A binder at this site must cover small and hydrophobic side chains while satisfying nearby arginines and backbone polar groups, which are costly to remove from water. The target is a thioredoxin domain-containing protein from Sphingomonas, and the binder is an 81-residue minibinder. Every structure and effect described here is predicted, and none rests on a binding measurement.

Target sequence: MLIPLLLAVVIPASSAQPLSPAEGPLAGPAVVVLWASWCASCQAEIARLPRLAAAAAPLPVRTLAIDPPALARRTLVARGQSVQGAYADGRPPRAVLDQWGGAGSALPVAVALDRNGKVCGRKLGLLGTDQLKQWAARCRK

Starting binder: SLDEVKDKVIEAVKSGKLTKENDVKVFLAEQLMDLYEGENVDEVVIEVDEVKLNGDYLYFEATIKIKGEKIVLTAREPLNQ

Structure prediction before any mutation:
Amino acid sequence: MLIPLLLAVVIPASSAQPLSPAEGPLAGPAVVVLWASWCASCQAEIARLPRLAAAAAPLPVRTLAIDPPALARRTLVARGQSVQGAYADGRPPRAVLDQWGGAGSALPVAVALDRNGKVCGRKLGLLGTDQLKQWAARCRK
Amino acid sequence: SLDEVKDKVIEAVKSGKLTKENDVKVFLAEQLMDLYEGENVDEVVIEVDEVKLNGDYLYFEATIKIKGEKIVLTAREPLNQ
């Protein structure tokens, strides 16, 4: 048995998993809003999802919890939020946040993915409608 | 304004619309996000640092970081009339 695991250049598969069984894998083009159960401003942003989706059109808006999937699901349900378009990773929260928001980043953070799933834009802090319109124009291709 | 945000949070608690600390935190964050929605958002970060709510008083503290400046919003409001 000889699997040179090396180490070959391994591109890590996305660990993000949908919180709704009807949802497919997390894919671009999309706006991805990161959040955690302890982040009040993130939760306020998620409560505004319809307004964000209108500004980001035609990019869909997805959420990615840095909490474990079960906690993320329970948090959304307890708040009366839909699990459609919602994702969680399951790796340590710091690792998820570093991957998506950049090393040392903090919540709140959002990322735009192009149609190839590559990062097209990243925003720390408040996500405004002007930023979303710019991403819709630039990142949908 | 920040004074209007304080007043909205206090009124929501006094009217009984908000009864749990986490709901106050999220509502405060929502009001601050609405206040700064038209700003250059690349430089606006809102953190709700503390909410204490009991039968005697409401306390809350948030930090807004905008354009390299830091604003700390605090309020303490007695709830017994």

Each candidate is built on, and compared with, the best design so far, called the incumbent. Residues belong to the binder unless marked as the target's.

## Candidate 1: the second helix

E30→M and M33→Q alter the second helix, and N40→D a loop residue without stable contacts. E30 rests on target A44, and M33 on target A44, E45, R48 and L126. Scored against the starting design, the variant is predicted to bind better and becomes the incumbent. M30 stays against target A44, while Q33 retains target L126 and hydrogen-bonds to the target S41 backbone. Satisfying that backbone plausibly helps, although no substitution is isolated.

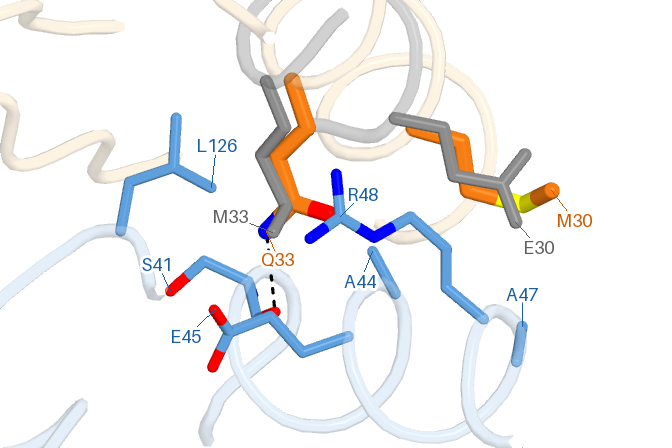
M33→Q and E30→M near target S41, A44, R48 and L126, with old side chains gray, new ones orange and target residues blue. The close-ups each come from a single predicted structure, whose polar contacts are dashed; some don't hold up in repeat predictions, and the text doesn't count them.

## Candidate 2: peripheral charges

K25→A shortens a helical residue that grazes target A40, while G38→D and E39→K alter loop positions lacking steady contacts. These substitutions seem to raise predicted affinity, and all are kept. The contacts are essentially unchanged and do not explain the gain.

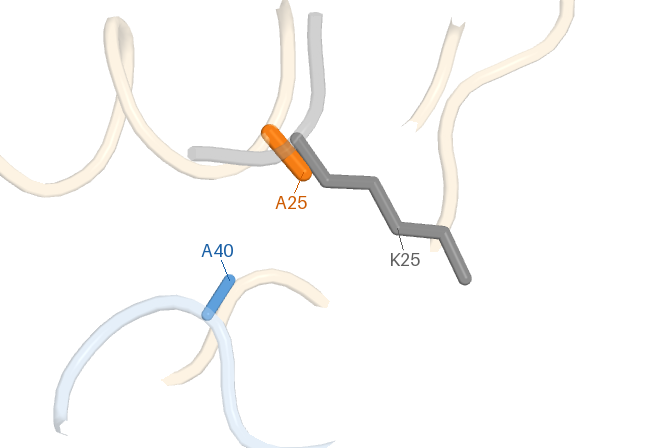
K25→A beside target A40.

## Candidate 3: aromatics in the helix

A25→F accompanies Q33→Y and D34→Q. A25 skims target A40, Q33 bonds to the target S41 backbone, and D34 forms a salt bridge with target R51. The combination greatly hinders predicted binding and is discarded. No reliable pose emerges, but losing both the amide at 33 and the charge at 34 could be responsible.

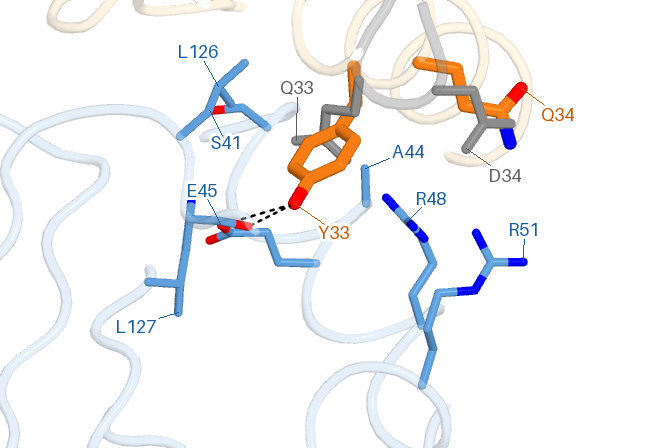
Q33→Y and D34→Q near target S41, R48, R51 and L126.

## Candidate 4: marginal contacts

A25→S and Y36→Q replace residues that brush target A40 and L126, respectively, and E43→D shortens a loop residue with no stable partner. The computed reading is a probable large loss of affinity, so the incumbent stands. The variant cannot be placed confidently, and such light contacts do not account for the loss.

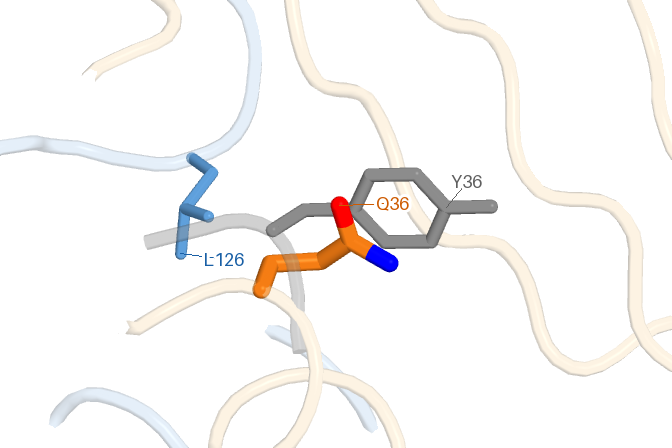
Y36→Q beside target L126.

## Candidate 5: redistributing bulk

A25→Y and V48→I enlarge residues beside target A40, while Q33→A removes the amide bonded to target S41. The likely predicted effect is much weaker binding, and none is retained. Without a dependable pose, the missing hydrogen bond and crowding near target A40 remain conjectures.

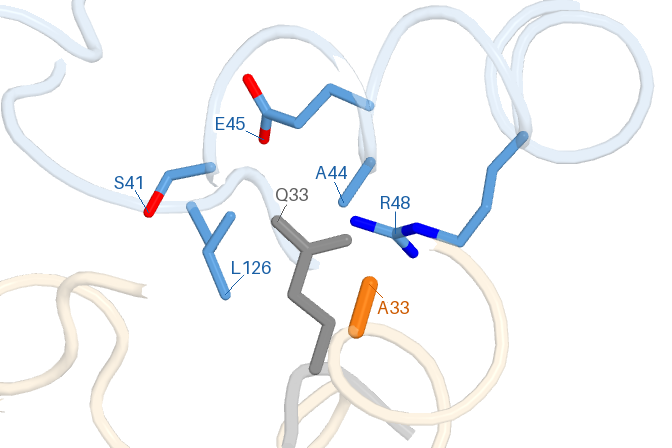
Q33→A near target S41, A44 and L126.

## Candidate 6: the loop at target L126

V44→F enlarges a residue that lies on target L126 and pairs with its backbone. D34→N neutralizes the partner of target R51, and E69→K lies off the interface. The candidate likely ranks below the incumbent in predicted binding and is dropped. F44 preserves the pairing and D40 gains backbone bonds to target G128 and D130, but N34 loses the salt bridge and V26 leaves target A44. Those losses may outweigh the gains.

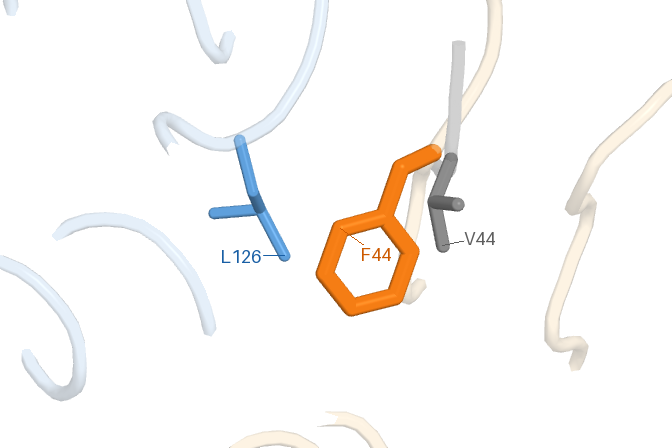
V44→F against target L126.

## Candidate 7: around the backbone pairing

Y36→S, E43→Q and V44→I are tested together. Y36 grazes target L126, V44 packs and pairs with it, and E43 has no steady contact. Against the incumbent, modelled binding is judged worse, and the variant is set aside. I44 keeps both interactions, S36 still grazes target L126, and Q43 brushes target K123 and L124. The contacts reveal no clear cause.

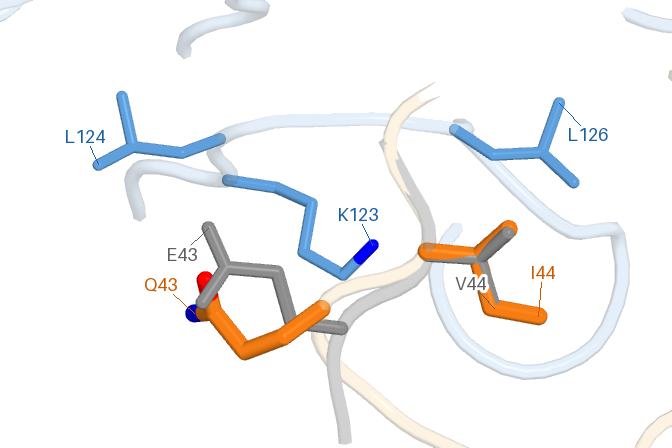
V44→I and E43→Q near target K123, L124 and L126.

## Candidate 8: a longer acid

D42→E extends a loop residue that just reaches target K123, and F60→I alters a strand residue away from the target. The pair appears to leave computed affinity higher and is carried forward. E42 makes a backbone hydrogen bond to target K123, perhaps reflecting a better seated loop, though I60 could contribute indirectly.

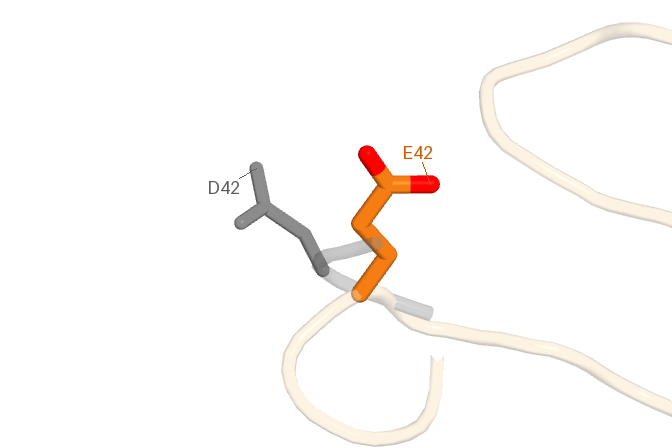
D42→E, with no target residue close enough to be drawn.

## Candidate 9: the loop's edge

V41→D replaces a residue lightly touching target K123, D130, Q131 and Q134, and L2→F alters the first helix, outside the interface. For this binder, the pair is predicted to help binding, and both are adopted. Neither new residue holds a steady contact, but M30 now meets target R48 and D40 meets target D130, suggesting an indirect adjustment of fit.

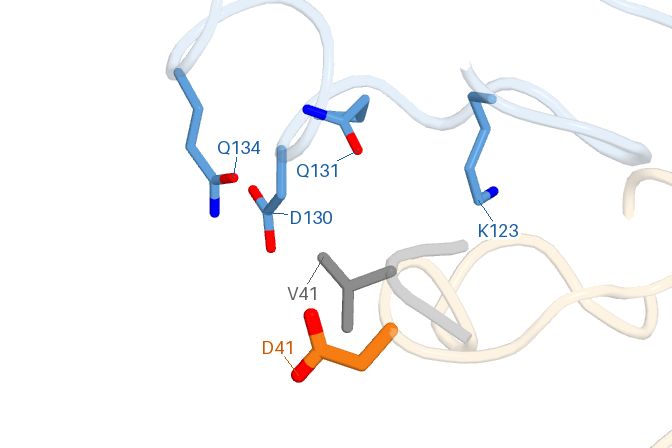
V41→D near target K123, D130, Q131 and Q134.

## Candidate 10: along the helical face

N22→S and A25→K replace residues that skim target Q43 and R79, and target A40, respectively. Q33→A removes the side chain engaging target S41 and L126. The prediction is a probable steep fall in affinity, leaving the incumbent in place. S22 and K25 remain marginal, A33 loses the hydrogen bond, and M30 leaves target R48. Since both candidates carrying A33 fare badly, the missing amide is a reasonable suspect.

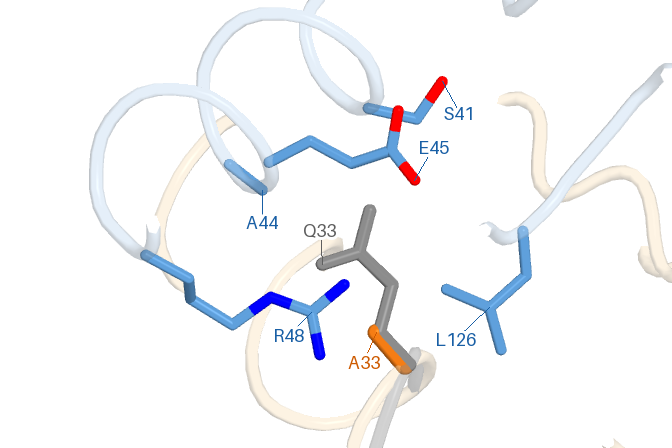
Q33→A near target S41, R48 and L126.

## Candidate 11: two alanines

A25→G and A29→R replace alanines facing target A40 and S41, respectively. Binding is expected to become much weaker, and both are rejected. No trustworthy pose results. Arginine may not fit where alanine sits against target S41, and glycine may destabilize the helix.

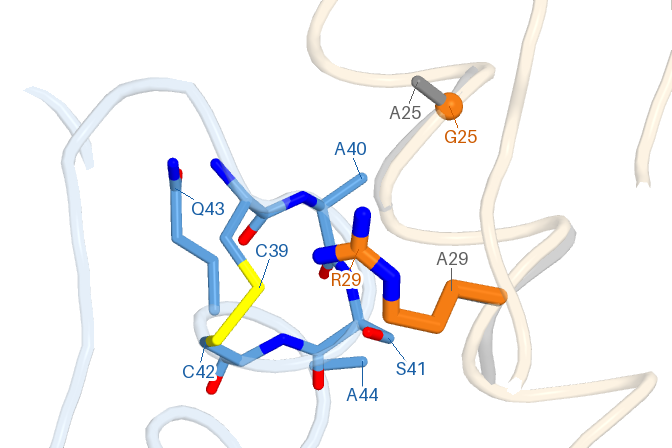
A29→R and A25→G laid onto the earlier design's pose, near target A40, S41 and A44.

## Candidate 12: helix and first strand

A25→R, D34→P and I46→L come together. A25 grazes target A40, D34 now bridges target R48 and R51, and the I46 backbone bonds to target S41. The candidate likely falls below the incumbent in modelled binding and is not kept. R25 remains marginal and L46 adds packing on target S41, but P34 forfeits the salt bridges while neighbouring contacts shift. Lost charge and proline's strain on a helix are plausible causes.

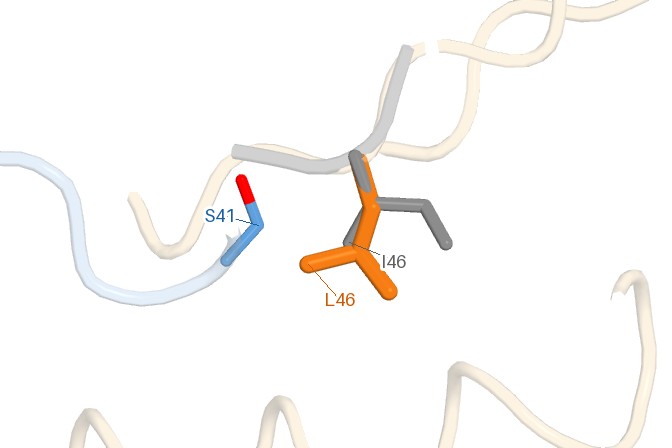
I46→L beside target S41.

## Candidate 13: larger hydrophobic residues

N22→W replaces a residue skimming target Q43 and R79. V26→I enlarges one resting on target A40, Q43, A44 and R79, and E43→I replaces one now lying on target L124. On comparison, predicted binding is better, giving a new incumbent. W22 covers target W38, C39, A40 and Q43 and hydrogen-bonds to that glutamine, while both isoleucines keep their predecessors' partners. The added burial by tryptophan is the most visible explanation, though it is not tested alone.

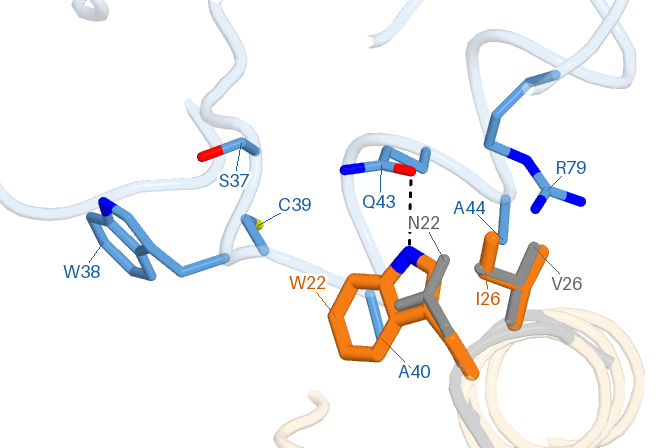
V26→I and N22→W near target W38, C39, A40, Q43, A44 and R79.

## Candidate 14: ring and charge

W22→F removes the indole covering target W38 through Q43, and M30→D puts an acid in place of packing on target A44 and R48. Predicted affinity seems lower, so neither is adopted. F22 loses target C39 and the bond to target Q43, D30 trades its packing for polar bonds to target R48, and V48 leaves target A40. The new salt bridge apparently cannot compensate.

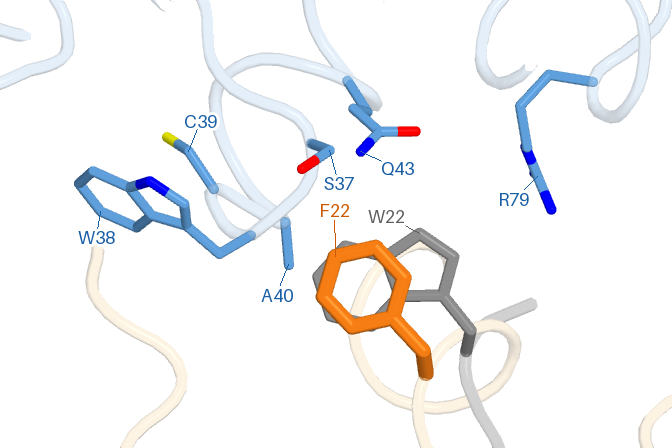
W22→F near target W38, C39, A40 and Q43.

## Candidate 15: two loop acids

M30→F alters the residue on target A44 and R48. E37→A removes a salt bridge to target R51, and D40→S replaces a residue bonded to the backbone of target G128, D130 and Q131. Together they severely hinder computed binding and are discarded. The pose is uncertain, but surrendering both acidic anchors may be the cause.

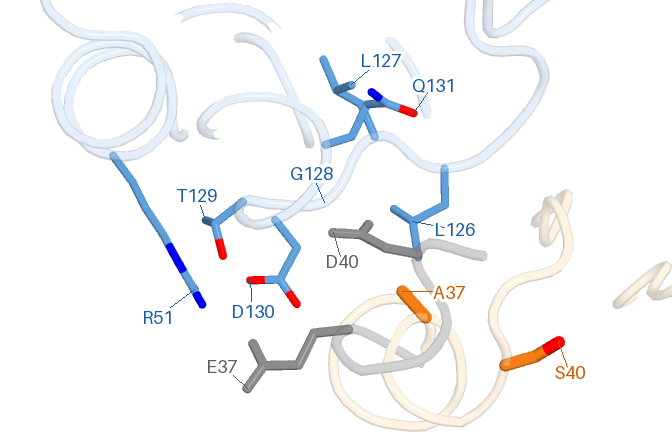
D40→S and E37→A laid onto the earlier design's pose, near target R51, G128, D130 and Q131.

## Candidate 16: polarity and size

A29→S, M30→Q and I43→W change residues lying on target S41, on target A44 and R48, and on target L124, respectively. The models suggest a large loss of affinity, and the incumbent remains. No convincing pose is found. Burying polar groups at 29 and 30 could be costly, as could the bulk of W43.

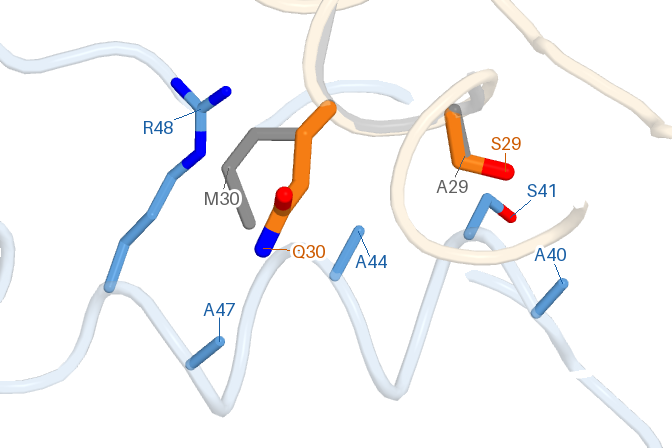
M30→Q and A29→S near target S41, A44 and R48.

## Candidate 17: branched side chains

A25→M lengthens the residue skimming target A40, I26→T alters packing on target A40, Q43, A44 and R79, and Q33→I removes the amide bonded to target S41. Predicted binding gets much weaker, and the variant is rejected. M25 settles on target A40 and I33 on target A44, R48 and L126, but T26 loses target A40 and R79. The hydrogen bonds of Q33 and W22 vanish, as does the salt bridge from D23 to target R79. Extra nonpolar contact seemingly cannot replace these interactions.

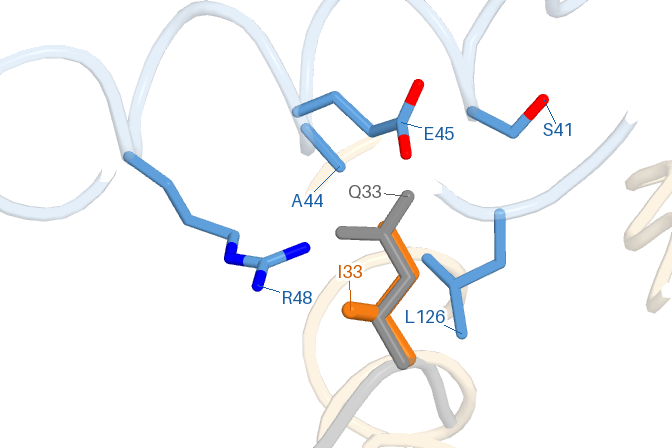
Q33→I near target S41, A44, R48 and L126.

## Candidate 18: conservative exchanges

I26→L reshapes the residue on target A40, Q43, A44 and R79. Q33→E charges the partner of the target S41 backbone, and D34→E lengthens that of target R48 and R51. The candidate likely ranks far below the incumbent in predicted binding and is dropped. With no secure pose, one possible explanation is that ionized glutamate cannot donate a hydrogen bond as glutamine can.

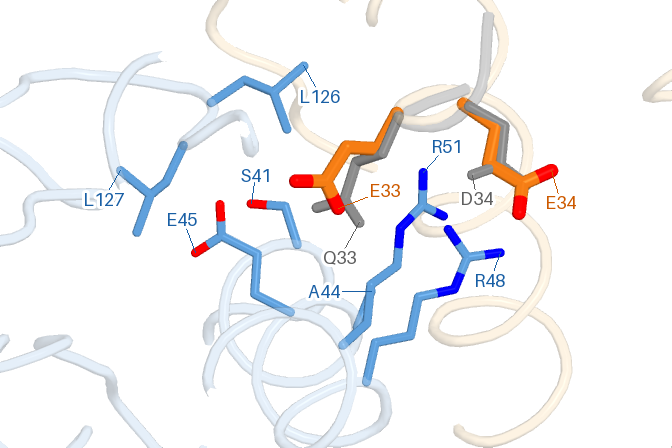
Q33→E and D34→E laid onto the earlier design's pose, near target S41, R48, R51 and L126.

## What the target asks of a binder

The best design is candidate 13, which also carries the substitutions of candidates 1, 2, 8 and 9. Its modelled interface is confident, and its predicted binding is far better than that of the starting design.

Final binder: SFDEVKDKVIEAVKSGKLTKEWDVAIFLAMQLQDLYEDKDDEIVVIEVDEVKLNGDYLYIEATIKIKGEKIVLTAREPLNQ

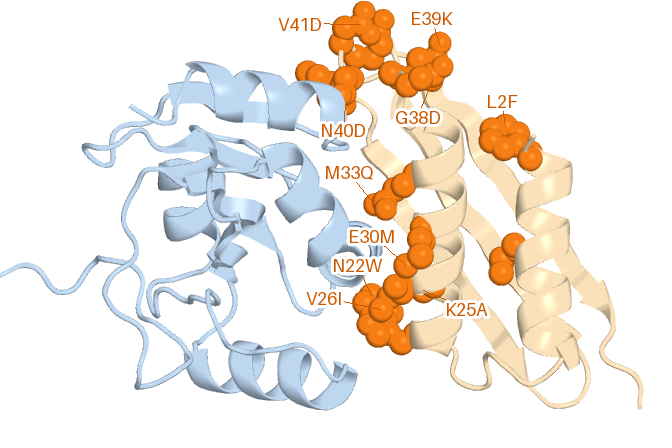
The final complex, with the target pale blue, the binder pale orange and side chains that differ from the start as orange spheres.

Because substitutions come in groups, individual preferences are inferences. The predictions favor a helical face with tryptophan at 22 over target W38 and Q43, hydrophobic I26 and M30 around target A44, and small alanines at 25 and 29. Glutamine at 33 satisfies the target S41 backbone, and every candidate replacing it fares far worse. Acids at 23, 34 and 37 meet target R79, R48 and R51.

Beyond the helix, the predictions favor D40 against the target backbone around G128, I43 on target L124, and V48 on target A40, with backbone bonds from E42, V44 and I46 to target K123, L126 and S41. They disfavor removing the acid at 34, enlarging V44, and placing polar or bulky residues in the close packing at 29 and 30.